# Recognizing the active-site surface of a thioredoxin

The surface around a thioredoxin's active site poses a mixed chemical problem. Exposed nonpolar side chains lie among loops with polar backbone groups, and charged residues border both. A partner must cover the former without leaving the latter stranded from water. Here the target is thioredoxin from Granulosicoccus, and the partner is a helical minibinder of 91 residues.

Target sequence: MSDNSLMLLCTTCMTRNRVPGSRLREHPSCGKCKNKLLSSVPLDLTGDQFDALLQKDELPVLVDFWAAWCGPCRQMAPAFKNAAITAGESIRFVKLDTETNQSQSARHQIRSLPTLALFIKGKEVDRRMGLMNEQQILNWLRSHVLDTRIAS

Starting binder: SLEEEKEEIERIFREMGLSEEQLREAKRVMREKLREWKRRFKEEYGDDPEKYEESFGEMFSILQFEMVKNYGKSPELSDAMYRFFEELKKQ

Structure prediction before any mutation:
Amino acid sequence: MSDNSLMLLCTTCMTRNRVPGSRLREHPSCGKCKNKLLSSVPLDLTGDQFDALLQKDELPVLVDFWAAWCGPCRQMAPAFKNAAITAGESIRFVKLDTETNQSQSARHQIRSLPTLALFIKGKEVDRRMGLMNEQQILNWLRSHVLDTRIAS
Amino acid sequence: SLEEEKEEIERIFREMGLSEEQLREAKRVMREKLREWKRRFKEEYGDDPEKYEESFGEMFSILQFEMVKNYGKSPELSDAMYRFFEELKKQ
């Protein structure tokens, strides 16, 4: 069938890249800076990088809103990382520090930590508040994302 | 134990410079939040164990946010509160 392309934002240099869907598993590189476009580990982004990702990238984005003072946030970090490894490179796993990105925290109405928020095509489709383990994260993702790598 | 975690929270509050009255009020709020959460949980979900863990986590994250607002940010307090509520959950 058709090999529809996806627009992927390089989080190193912020260049948009058109990548054929059939080549996502080939670990595509940014055409400009040559860094890998996809990661199986969470990305610590600035608020501006996060805003650009939601606007310009076409993969689902799962965001961990956190803060260093928050004990459960620190406890969730390994589970979030393991979920990213298991889900693979078909979902953008992002960590956003609410202490250094207060405008984004306010815009997304973050009123508890940790908060996981799932964005599809730049729009939030669901969120979960409070500590989650790896399996809870993956099950939640599976309920929203058909044909995901987490199902295999 | 529950009593050990309670004593740890009290120690941390005092180290943060909070008064005994502030400590008593914080303990009252935590206790009342838990009681109200248990009541509302049963009304909404009955005894659903999957929803219990999710709802408990949500309740704690909201309470933690309120404590930071009222008493300041402290990683030690956040950790001690979490351990205390995990012990209470086993009740």
């Amino acid at each position: 069938m058709s090999d529809n392309s996806l627009m992927l934002l390089c989080t190193t240099c912020m260049t948009r890249n058109r990548v054929p869907g059939s080549r996502l598993r080939e670990h595509p590189s940014c055409g400009k800076c040559k860094n890998k476009l996809l990661s199986s580990v969470p990305l610590d982004l600035t608020g501006d990088q996060f805003d650009a990702l939601l606007q310009k990238d076409e993969l689902p984005v799962l965001v961990d809103f956190w803060a260093a003072w928050c004990g459960p946030c620190r406890q969730m970090a390994p589970a979030f990382k393991n979920a990213a490894i298991t889900a693979g490179e078909s979902i953008r796993f992002v960590k956003l520090d609410t202490e250094t990105n207060q405008s984004q925290s306010a815009r997304h109405q973050i009123r508890s930590l940790p908060t996981l928020a799932l964005f599809i095509k730049g729009k939030e489709v669901d969120r979960r508040m409070g500590l989650m383990n790896e399996q809870q994260i993956l099950n939640w993702l599976r309920s929203h994302v058909l044909d995901t790598r987490i199902a295999s | 134990s529950l009593e050990e975690e309670k004593e740890e929270i009290e120690r941390i509050f005092r180290e943060m410079g909070l008064s005994e009255e502030q400590l008593r009020e914080a303990k009252r709020v935590m206790r009342e939040k838990l009681r109200e959460w248990k009541r509302r949980f049963k009304e909404e979900y009955g005894d659903d164990p999957e929803k219990y863990e999710e709802s408990f986590g949500e309740m704690f994250s909201i309470l933690q946010f309120e404590m930071v607002k009222n008493y300041g940010k402290s990683p030690e307090l956040s950790d001690a509160m979490y351990r205390f509520f995990e012990e209470l959950k086993k009740q």

All structures are generated by modelling, and the effects on binding are predicted from them rather than measured.

The starting binder, which serves as the first reference, uses helices 3 and 4 and their connecting loop. Its Gln64, Val68, Lys73 and Pro75 surround target Trp69, Phe60 and Tyr82 meet target Pro72, and Phe65 lies along the target loop from Arg111 to Leu113.

## Outside the contact surface

Trial 1, L88A, ranks better and becomes the reference. Neither leucine nor alanine at this helix 4 position keeps a contact with the target, and binder Ser78 loses its packing against target Cys70. The contacts do not explain the gain.

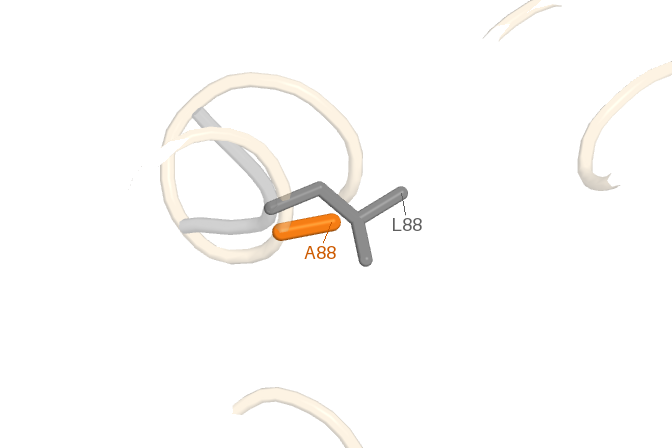
L88A, with the old side chain gray and the new one orange; target residues, blue in other close-ups, are too distant to be drawn. Each close-up shows one of several predicted models, with close polar atoms joined by dashes; the text counts only contacts that most of the models share.

Trial 2, Y52F, leaves the ranking about the same and is not kept. This helix 3 ring has no lasting contact with the target, with or without its hydroxyl.

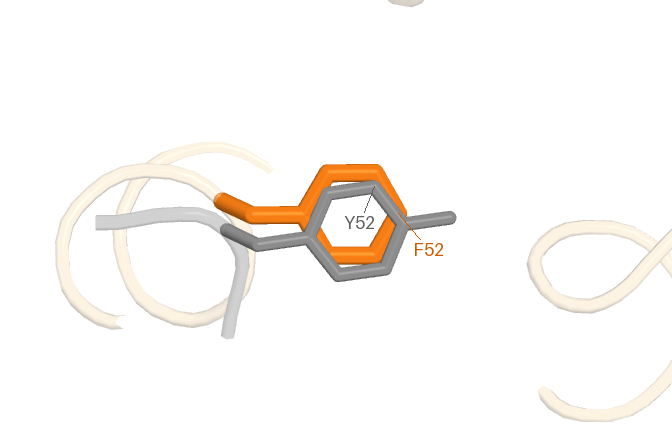
Y52F, with no target residue near enough to be drawn.

## Along helices 3 and 4

In trial 3, E54K is disfavored by the calculation. Binder Glu54 forms a salt bridge with target Arg128. Lysine still touches the arginine but brings a like charge close to it, so attraction probably gives way to repulsion. Glutamate stays.

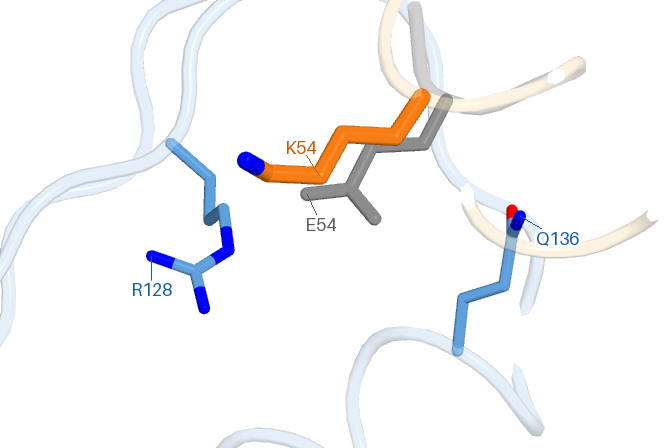
E54K beside target Arg128 and Gln136.

Trial 4 makes Y82F, which ranks level with the reference and is set aside. Either ring contacts target Pro72, Gln75 and Leu131, suggesting that the hydroxyl of binder Tyr82 adds little.

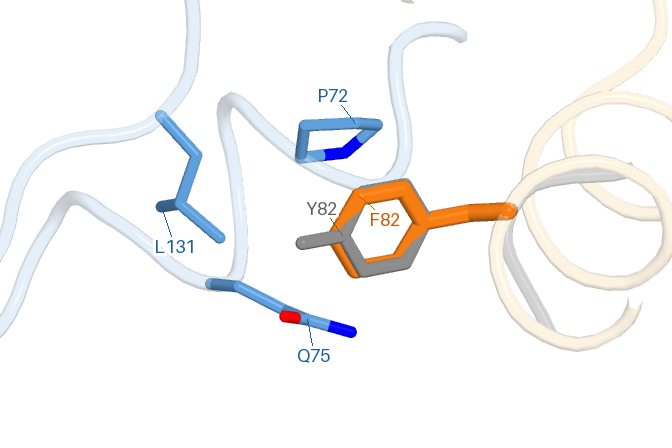
Y82F with target Pro72, Gln75 and Leu131.

P75F, in trial 5, is computed to be strongly unfavorable. Binder Pro75 rests against target Trp69 near the start of helix 4, whereas the phenylalanine variant cannot be placed reliably on the target. The large ring may not fit where the compact proline does, but there are no new contacts to confirm this.

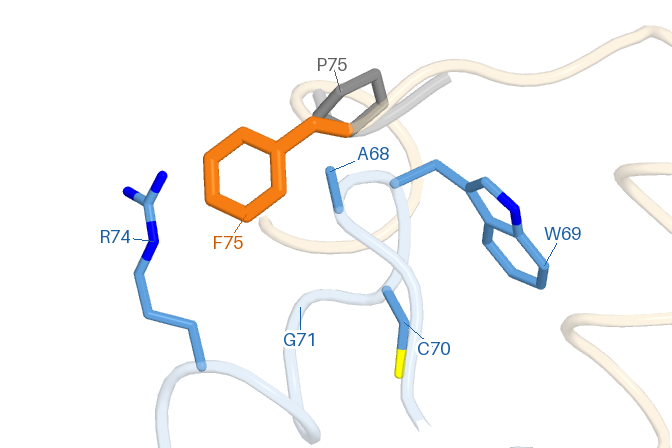
P75F near target Trp69, Cys70, Gly71 and Arg74.

## Helix 3 against target Leu113 and Leu131

Trial 6, G57L, ranks far worse. Binder Gly57 only grazes target Met129, Gly130 and Leu131, and with leucine the modelling finds no dependable arrangement of the complex. A branched, wholly nonpolar side chain may be hard to accommodate beside this stretch of backbone.

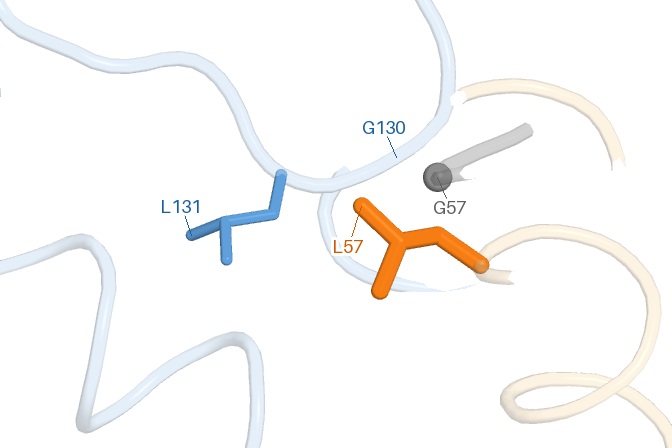
G57L beside target Gly130 and Leu131.

The substitution in trial 7, Q64M, is expected to reduce affinity sharply. Binder Gln64 both contacts target Trp69 and hydrogen-bonds to the backbone of target Leu113. Methionine preserves the packing but lacks the amide for that bond, the likely source of the penalty. Binder Ser61 gains a hydrogen bond to the same residue's backbone, apparently without making up the loss.

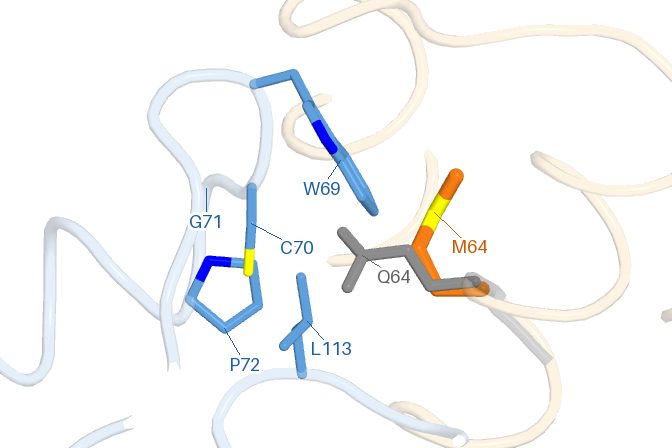
Q64M among target Trp69, Cys70, Gly71, Pro72 and Leu113.

Trial 8, G57N, ranks far better and joins L88A in the reference. Where glycine hardly reaches the target, asparagine fits against Gly130 and Leu131 and hydrogen-bonds to the Leu131 backbone. Because leucine is of similar size and is strongly disfavored, the benefit probably comes from filling this space with a flat, polar group that pairs with the backbone.

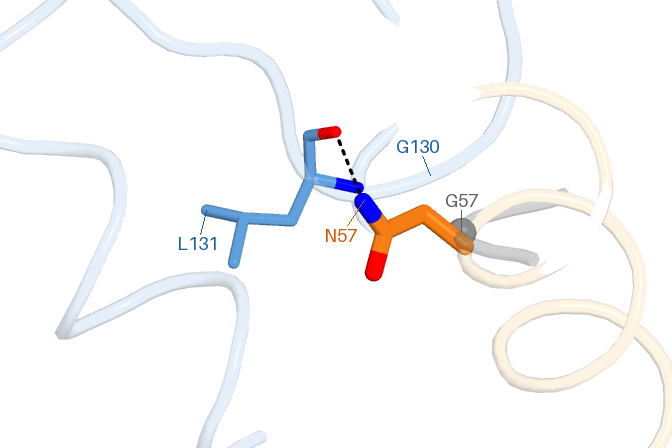
G57N beside target Gly130 and Leu131.

## Around target Trp69 and Pro72

In trial 9, V68Y is computed to be unfavorable. Tyrosine, like valine, contacts target Trp69 from helix 3, while binder Tyr82 loses its contact with target Gln75. The larger side chain finds no new partner and may shift how the binder sits.

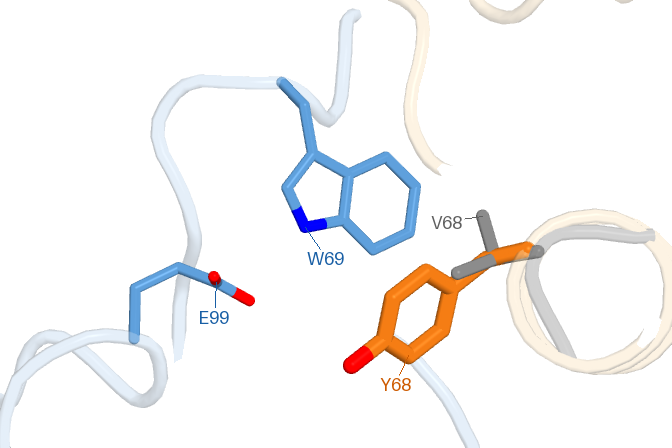
V68Y with target Trp69 and Glu99.

Y82N, in trial 10, is computed to be roughly neutral, so tyrosine remains. In the current reference, binder Tyr82 lies against target Pro72 and Gln75; asparagine keeps the first contact and hydrogen-bonds to the second. Binder Gln64 also reaches target Pro72, and binder Ser78 bonds to the backbone of target Trp69. These additions may offset the missing ring.

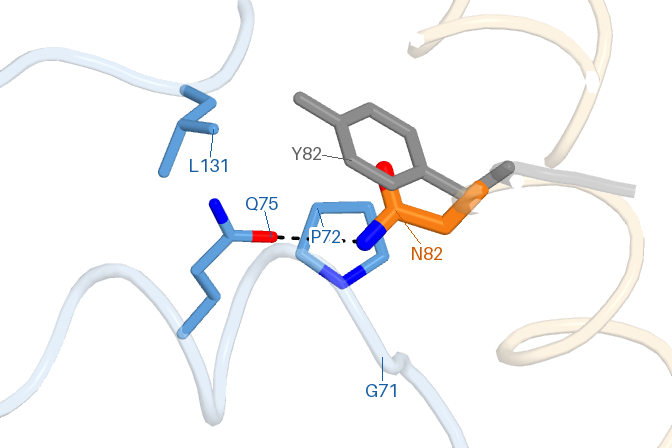
Y82N with target Gly71, Pro72, Gln75 and Leu131.

Trial 11, Y82E, ranks worse. Glutamate retains the contact with target Pro72 but not Gln75, and binder Gln64 loses its hydrogen bond to target Leu113. Since phenylalanine and asparagine are both tolerated here, the likely difficulty is a charge placed beside a nonpolar surface with no countercharge.

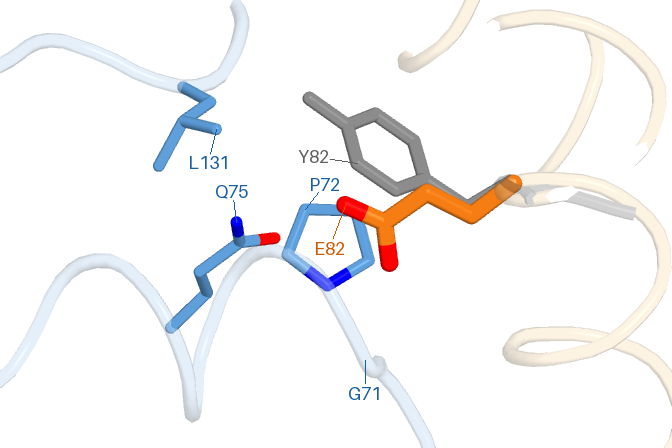
Y82E with target Gly71, Pro72, Gln75 and Leu131.

In trial 12, V68F ranks about even with the reference and is not adopted. Contact with target Trp69 persists, binder Ile62 gains target Met129, and binder Phe65 gains target Ile110. The bond from binder Gln64 to target Leu113 disappears, however, so gains and losses may cancel.

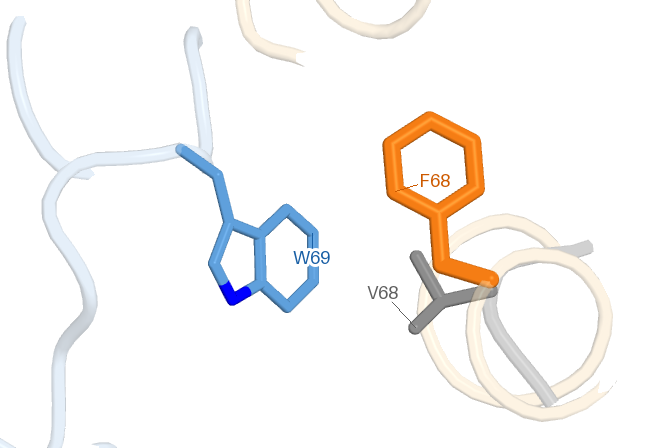
V68F against target Trp69.

The calculation neither favors nor disfavors V68I in trial 13, and the reference is unchanged. Isoleucine meets target Trp69 as valine does, and its extra carbon reaches no other target residue.

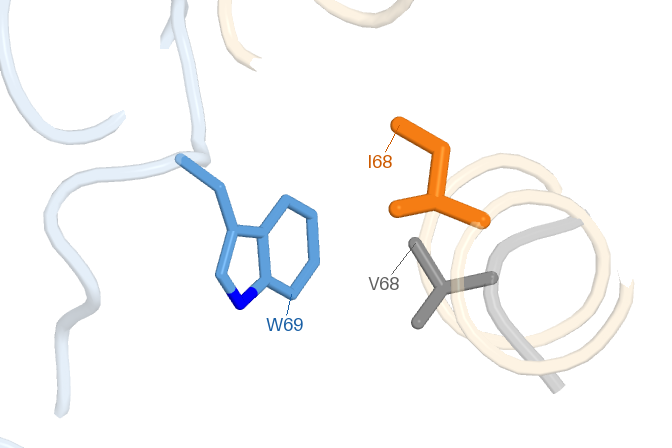
V68I against target Trp69.

## The target strand at Met129

Trial 14, E58D, is strongly disfavored by the calculation. Binder Glu58 lies against target Met129, which the shorter aspartate scarcely reaches. Binder Gln64 picks up a contact with target Cys70, to no evident benefit. With the charge unchanged, the result suggests that glutamate's length and nonpolar stem matter here.

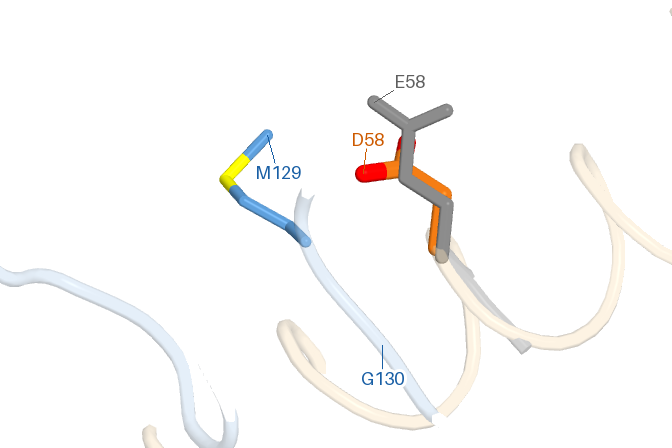
E58D beside target Met129 and Gly130.

## Target Trp69 and Glu99

In trial 15, V68A is expected to enhance affinity and is carried into the reference. Alanine still touches target Trp69, which binder Ser78 now contacts too, and binder Phe65 extends to target Ile110. A small side chain may let its neighbors settle closer. Size alone does not order this position, though, as isoleucine and phenylalanine are neutral while tyrosine is disfavored.

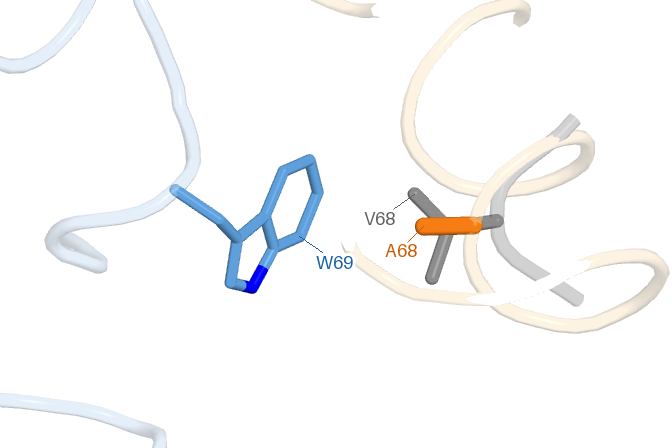
V68A against target Trp69.

Trial 16, K73S, makes little difference to the ranking, and lysine is retained. Binder Lys73, in the connecting loop, contacts target Trp69 and forms a salt bridge with target Glu99. Serine keeps only the tryptophan contact, while binder Ser61 and target Leu113 gain a hydrogen bond between their backbones. Either that bond compensates or the salt bridge contributes little.

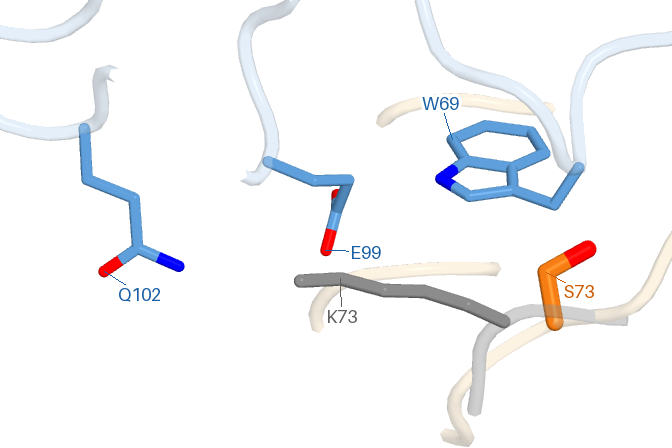
K73S with target Trp69, Glu99 and Gln102.

## The whole interface

The best design is G57N/V68A/L88A. It ranks far better than the starting binder, and its interface is predicted with confidence.

Final binder: SLEEEKEEIERIFREMGLSEEQLREAKRVMREKLREWKRRFKEEYGDDPEKYEESFNEMFSILQFEMAKNYGKSPELSDAMYRFFEEAKKQ

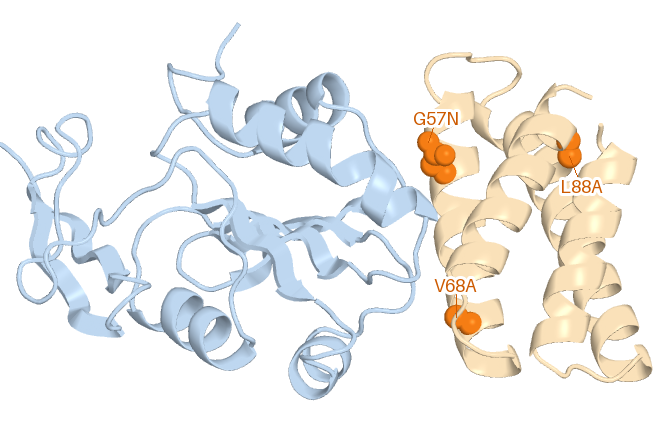
The final complex, with the target pale blue, the binder pale orange and the side chains of G57N/V68A/L88A as orange spheres.

The predictions favor a binder whose helix 3 offers amide side chains to the target backbone: Asn57 to target Leu131 and Gln64 to target Leu113. They also favor glutamate at binder position 58, long enough to reach target Met129, and at 54, opposite target Arg128. Around target Trp69 they prefer the compact Ala68 and Pro75, and away from the interface they prefer Ala88 for reasons that remain unclear.

Binder Phe60 and Phe65 supply nonpolar packing, Ser78 bonds to the backbone of target Gly71, and Asp79 pairs with target Arg74, though no trial tests these four. Binder position 73 accepts lysine or serine, and 82 accepts tyrosine, phenylalanine or asparagine.

The largest predicted penalties come from leucine at 57, aspartate at 58, methionine at 64 and phenylalanine at 75. Lysine at 54, tyrosine at 68 and glutamate at 82 are also disfavored. Overall, the calculations reward backbone hydrogen bonding and close fit at this site, and none of the trials that add nonpolar bulk improves the ranking.